# Refining a minibinder against a Comamonas DUF3168 protein

The target is a DUF3168 domain-containing protein from Comamonas, possibly a single domain of it.

Target sequence: MEAILESTLKAICSRTFVTVAPSGTQTPFVVWQQTGGRDVSSWDNLPTKRHARVQISVWASTAMQAANIRAQIESTLRPQRSILCRPSAAHHMTYEPDTKLHGVQQVWEIWS

Starting design, a 69-residue minibinder: SREEVERLDRLAEASIEALRAARTPRERRRASDGFMRAAERLVDVLLGDPEGEARFDELWAEQFRVASQ

Backbone model:
Amino acid sequence: MEAILESTLKAICSRTFVTVAPSGTQTPFVVWQQTGGRDVSSWDNLPTKRHARVQISVWASTAMQAANIRAQIESTLRPQRSILCRPSAAHHMTYEPDTKLHGVQQVWEIWS
Amino acid sequence: SREEVERLDRLAEASIEALRAARTPRERRRASDGFMRAAERLVDVLLGDPEGEARFDELWAEQFRVASQ
Repeated sequence: MEAILESTLKAICSRTFVTVAPSGTQTPFVVWQQTGGRDVSSWDNLPTKRHARVQISVWASTAMQAANIRAQIESTLRPQRSILCRPSAAHHMTYEPDTKLHGVQQVWEIWS
Repeated sequence: SREEVERLDRLAEASIEALRAARTPRERRRASDGFMRAAERLVDVLLGDPEGEARFDELWAEQFRVASQ
């Protein structure tokens, strides 16, 4: 799941990071972080499915740029066949005044 | 629809004006929240329309210019 998600996001935005972006990263960039989920394994030690809740954050120099990248992410994740991806909630827009970064964040449910 | 876009645009502008007029932190937060609710709906309906995208970025920039005062 993690490798497929990361490669998918990097194809849309090459500056894709897990958990935190380096200080001074140029926009646009994407950060993703698992916020929940569990390995749904049989007790006989053969994993049969995996579920993750993942927050995906797009940071950009304009709000519309961030929104466009989020829309591309959605259009790419929803039809994935190797992992099932669905938004957990509507996206949320934000602004970080100290860095002047415009953010669009959305939580996804992912099964693999 | 055009009517929904116009309504959301008016709400966004009214929220910016409420932010300009705000005198307390509660009033500022309420105005900013109103703007964000309108903006989050506007962005989805304006995506893909160059004139709409430019208008959105204008509203967005004005909101945070006023917020920084």

The binder lays its second and third helices across a target helix and the neighboring strands. Its Val43, Leu47, Glu53 and Phe56 gather around the target's Met64, while its Met36, Glu40 and Trp60 rest on the target's Met93. All structures and binding effects here are computed, not measured. Every substitution is made in the binder, on the best design so far.

## Step 1: Pro25 to Arg, Ala61 to Ile, Phe64 to Val

This variant's interaction is predicted to gain strength over the starting design, and it is carried forward. Ile61 reaches the target's Tyr95, which Phe64 used to touch, and the smaller Val64 settles on target Met93 and Thr94. Position 25 has no steady contact either way. The pose shifts, bringing binder Phe35 onto target Met93 and moving binder Glu40 from target His92 to Arg70. No single substitution can take the credit.

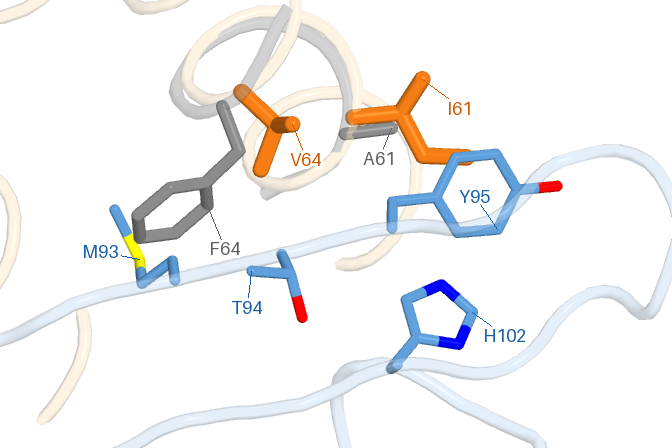
Phe64 to Val and Ala61 to Ile near target Met93, Thr94, Tyr95 and His102, with the old binder laid onto the new pose (old side chains gray, new orange, target blue). In every panel, a dashed line is a polar contact in that particular model; a bond that most other predictions lack is treated as absent in the text.

## Step 2: Phe56 to Val

The predicted change in binding is a decrease. On the target helix, Phe56 covers Ala63, Met64 and Ala67, whereas valine reaches only the first two. Binder Glu40, Val43 and Leu47 also lose packing, which suggests that the large ring helps seat its neighbors.

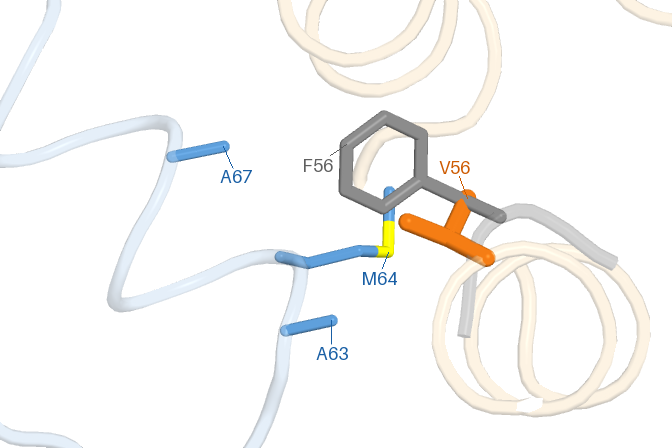
Phe56 to Val beside target Ala63, Met64 and Ala67.

## Step 3: Met36 to Glu, Phe56 to Leu, Gln63 to Leu

This form is expected to perform far worse than the best design so far, and cannot be placed on the target with confidence. Met36 normally lies on target His91 and Met93, and Gln63 also touches Met93. A charge on that largely nonpolar surface may be costly, as may losing the ring at 56, but the effects cannot be separated.

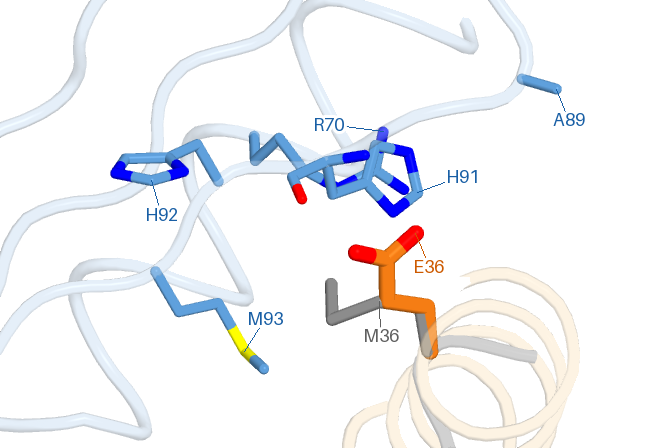
Met36 to Glu, overlaid on the earlier pose, near target Arg70, His91 and Met93.

## Step 4: Glu53 to Arg

The modelled interaction loses a great deal of strength, and no reliable pose emerges. Glu53 packs against the target's Met64. Arginine is longer and oppositely charged, but that one contact does not explain so large a loss.

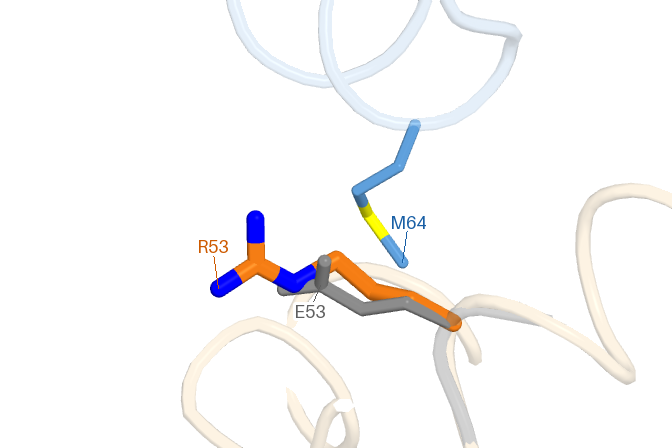
Glu53 to Arg, overlaid on the earlier pose, beside target Met64.

## Step 5: Met36 to Lys, Ile61 to Ala

Computed binding decreases, and the pose is uncertain. Lysine would bring a charge to where Met36 meets target His91 and Met93, and alanine is probably too short to replace Ile61 on target Tyr95. Either could be responsible.

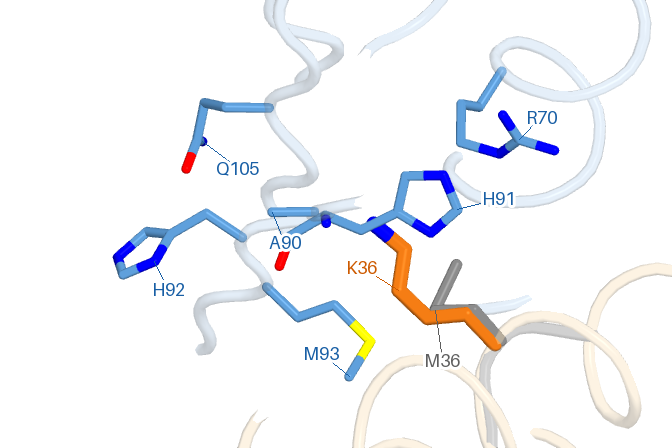
Met36 to Lys, overlaid on the earlier pose, near target Arg70, His91 and Met93.

## Step 6: Phe35 to Leu, Trp60 to Tyr

Against the target, this form is predicted to do far worse, with no dependable pose. Trp60 spans the target's helix and strands, touching Ala63, Ala67, Met93 and Val104, while Phe35 leans on Met93. Both replacements are smaller and plausibly leave this hydrophobic patch underfilled.

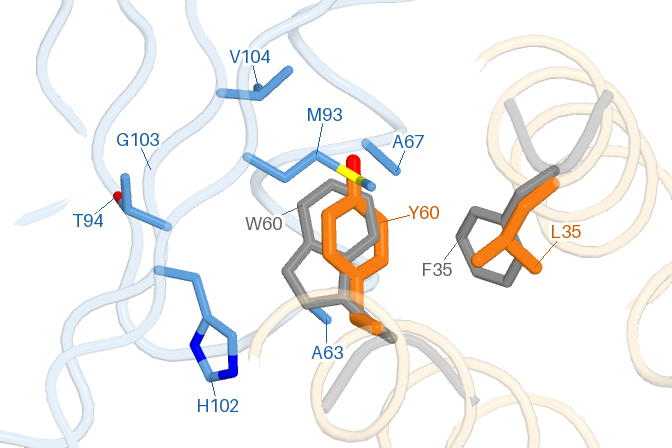
Trp60 to Tyr and Phe35 to Leu, overlaid on the earlier pose, near target Ala63, Ala67, Met93 and Val104.

## Step 7: Val64 to Gln

The interaction is predicted to weaken. Glutamine keeps valine's packing on target Met93 and Thr94 and adds a hydrogen bond to the Thr94 backbone, but binder Ile61 loses target Tyr95. The new bond apparently does not repay the lost packing and the cost of drawing an amide out of water.

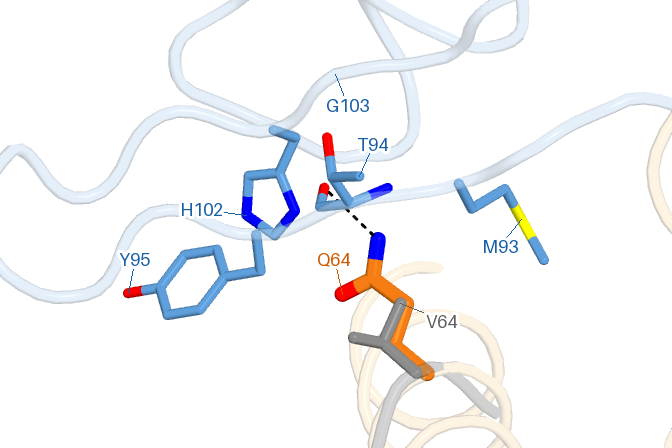
Val64 to Gln beside target Met93, Thr94 and Tyr95.

## Step 8: Glu40 to Gln, Leu47 to Lys, Phe56 to Met

Predicted binding drops sharply, and the binder's placement becomes unclear. Gln40 cannot form the salt bridge that Glu40 makes with target Arg70. Meanwhile, two hydrophobic partners of target Met64 change, one gaining a charge and the other losing its ring. The loss belongs to the set as a whole.

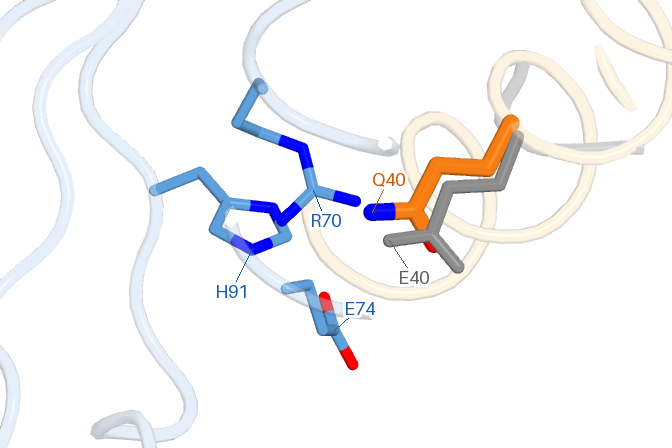
Glu40 to Gln, overlaid on the earlier pose, near target Arg70, Glu74 and His91.

## Step 9: Glu40 to Thr

The Thr40 form is predicted to perform far better and becomes the best design so far. Glutamate pairs with the target's Arg70 but also sits close to the target's negatively charged Glu74. Short, neutral threonine hydrogen-bonds to Arg70 instead, so it probably keeps a useful polar contact while shedding the repulsion.

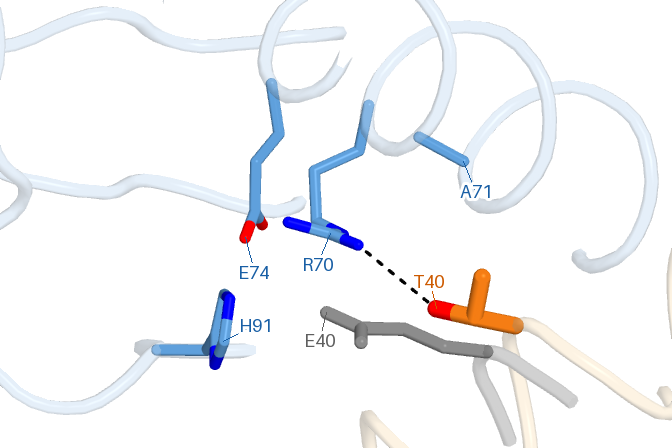
Glu40 to Thr beside target Arg70 and Glu74.

## Step 10: Arg29 to Gln, Leu46 to Met, Leu47 to Phe

The computed interaction becomes far weaker. Gln29 packs on Ala90, in a target loop that arginine only grazes. Met46 brushes target Met64 and Phe47 packs on it, much as the leucines do. These contacts offer no clear explanation.

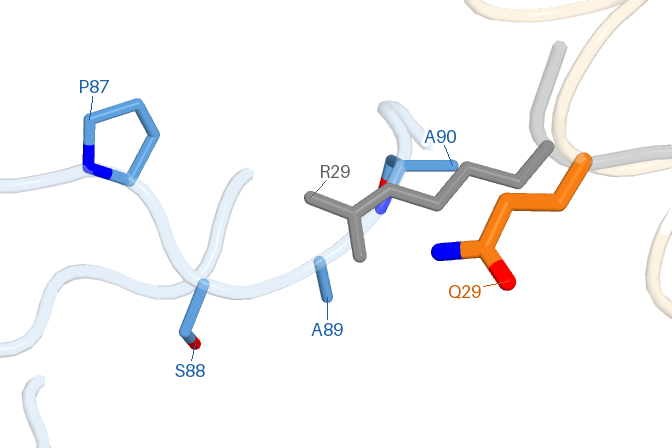
Arg29 to Gln beside target Ser88, Ala89 and Ala90.

## Step 11: Arg29 to Phe, Leu42 to Phe

The predicted change in binding is an increase, and both substitutions are kept. Phe29 packs on target Ala90, a nonpolar partner suited to its ring, while Phe42 gives up leucine's faint touch on target Met64. Binder Met36 takes over target Ala67 from Phe56 and Trp60, and binder Leu46 and Leu47 gain target Met64 and Asn68, respectively. The benefit may come from this resettling as much as from either ring directly.

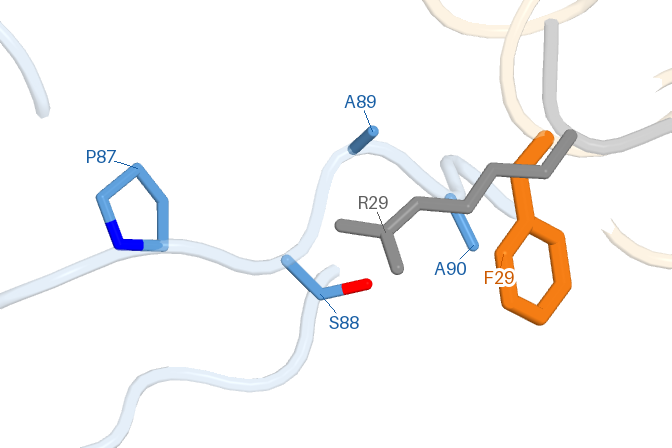
Arg29 to Phe beside target Ser88, Ala89 and Ala90.

## Step 12: Ser32 to Asn, Asp33 to Ser, Leu46 to Phe

This form is expected to perform worse than the best design so far. Ser32 hydrogen-bonds to the backbone of target His91, which the larger asparagine merely skims. Ser33 loses aspartate's contact with target Ala89, and Phe46 sits more loosely on target Met64 than leucine. Any of these could contribute.

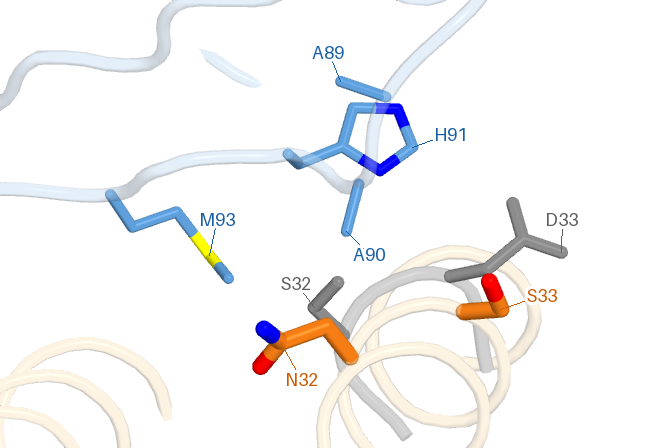
Ser32 to Asn and Asp33 to Ser near target Ala89, Ala90 and His91.

## Step 13: Arg37 to Lys

The modelled interaction keeps about the same strength, and Arg37 stays. Arginine forms a salt bridge with target Glu74 but lies near the target's positive Arg70 and Arg78. Lysine makes no steady contact, so the lost attraction and repulsion may roughly cancel.

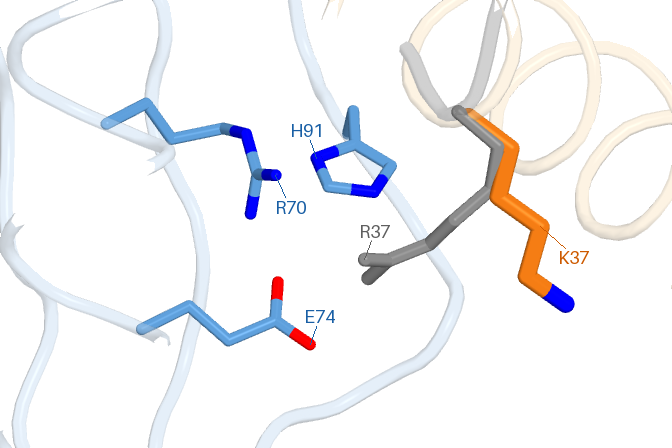
Arg37 to Lys near target Arg70 and Glu74.

## Step 14: Glu53 to Gln

Predicted binding shows a large decrease. By now Glu53 hydrogen-bonds to target Thr62 as well as packing on Met64. Glutamine keeps only the packing, and binder Ser32, Asp33 and Met36 lose contacts too. Since arginine also fares badly here, the carboxylate itself seems to matter.

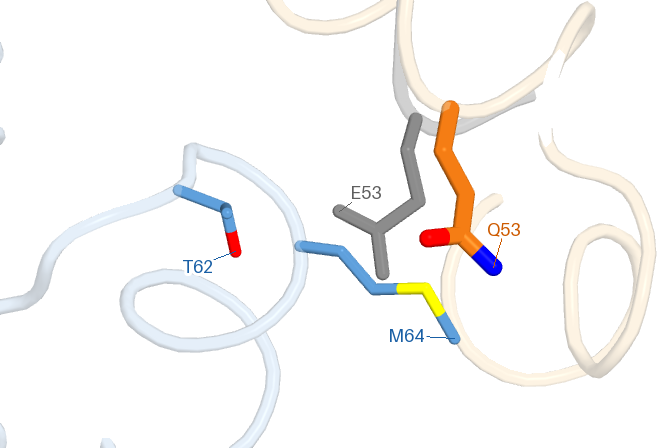
Glu53 to Gln beside target Thr62 and Met64.

## Step 15: Leu47 to Lys

The Lys47 form is predicted to perform far worse. From a binder loop, Leu47 packs on target Met64 and Asn68, whereas lysine hardly meets Met64 and leaves Asn68. Binder Val43 loses Met64 too. The charged side chain probably favors water, loosening this hydrophobic cluster.

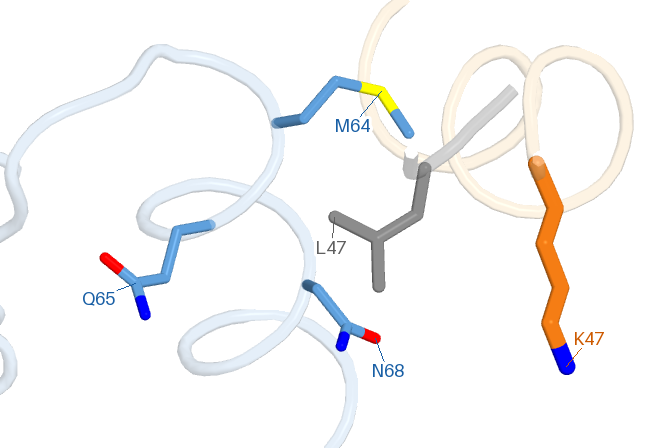
Leu47 to Lys beside target Met64, Gln65 and Asn68.

## Step 16: Met36 to Trp, Asp57 to Trp

The interaction is computed to weaken greatly, with no trustworthy pose. Flexible Met36 fits among target Ala67, Arg70, His91 and Met93, where a rigid double ring may lack room. Tryptophan is also unlikely to reproduce Asp57's hydrogen bonds to target His102 and the Ala63 backbone.

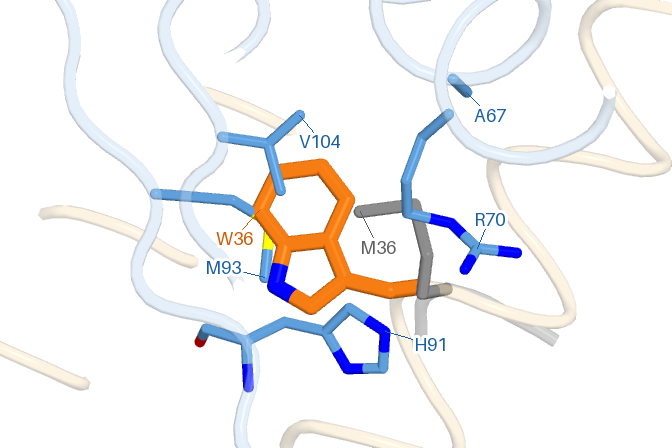
Met36 to Trp, overlaid on the earlier pose, among target Ala67, Arg70, His91 and Met93.

## Step 17: Leu46 to Lys

The predicted change in binding is a decrease. Leu46 packs on target Met64, which lysine only grazes, and binder Leu47 slips off target Asn68. Despite some new contacts elsewhere, a charge seems a poor match for this methionine.

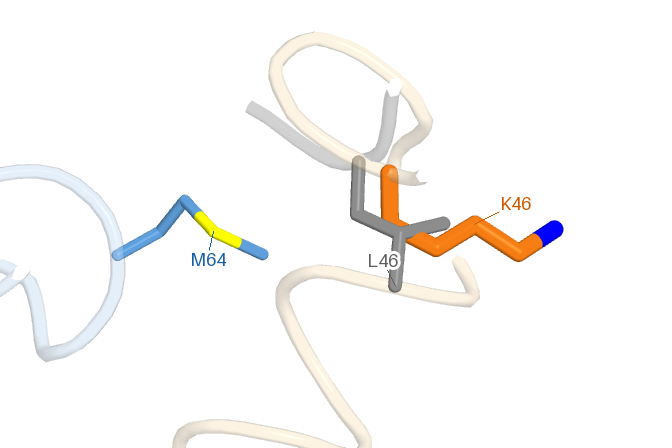
Leu46 to Lys beside target Met64.

## What the predictions favor

The best design overall comes from step 11 and carries Arg25, Phe29, Thr40, Phe42, Ile61 and Val64. It is predicted to bind far better than the starting design, with a confidently modelled interface.

Final design: SREEVERLDRLAEASIEALRAARTRRERFRASDGFMRAATRFVDVLLGDPEGEARFDELWIEQVRVASQ

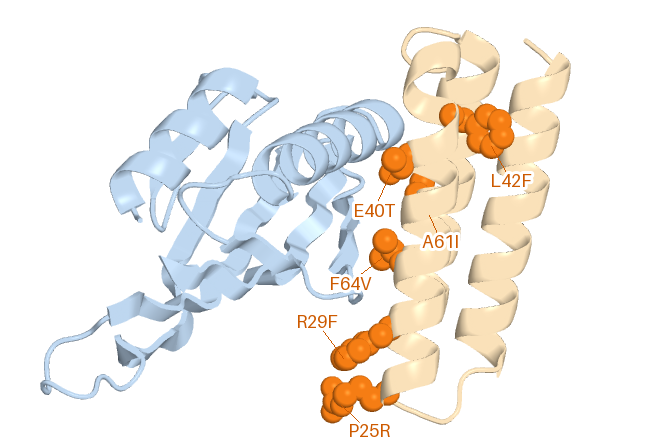
The final complex, with the target pale blue, the binder pale orange and the side chains that differ from the start as orange spheres.

The predictions favor hydrophobic cover for the target's two exposed methionines. Around target Met64, that means binder Val43, leucines at 46 and 47, and an aromatic ring at 56. Around target Met93, it means Phe35, a flexible Met36, a broad Trp60 and a compact Val64, with Ile61 on the adjacent target Tyr95. The support for positions 35, 36, 60 and 61 comes only from combined substitutions, as does that for Phe29 on target Ala90.

Among polar contacts, the clearest preferences are for a small, neutral threonine at 40, facing target Arg70, and a glutamate at 53, facing target Thr62. Binder Ser32 and Asp57 add hydrogen bonds to the target backbone, and position 37 accepts either arginine or lysine.

The predictions argue against lysine at 46 or 47, valine at 56, glutamine at 64, removing the acid at 53, and placing an acid at 40, close to the target's Glu74.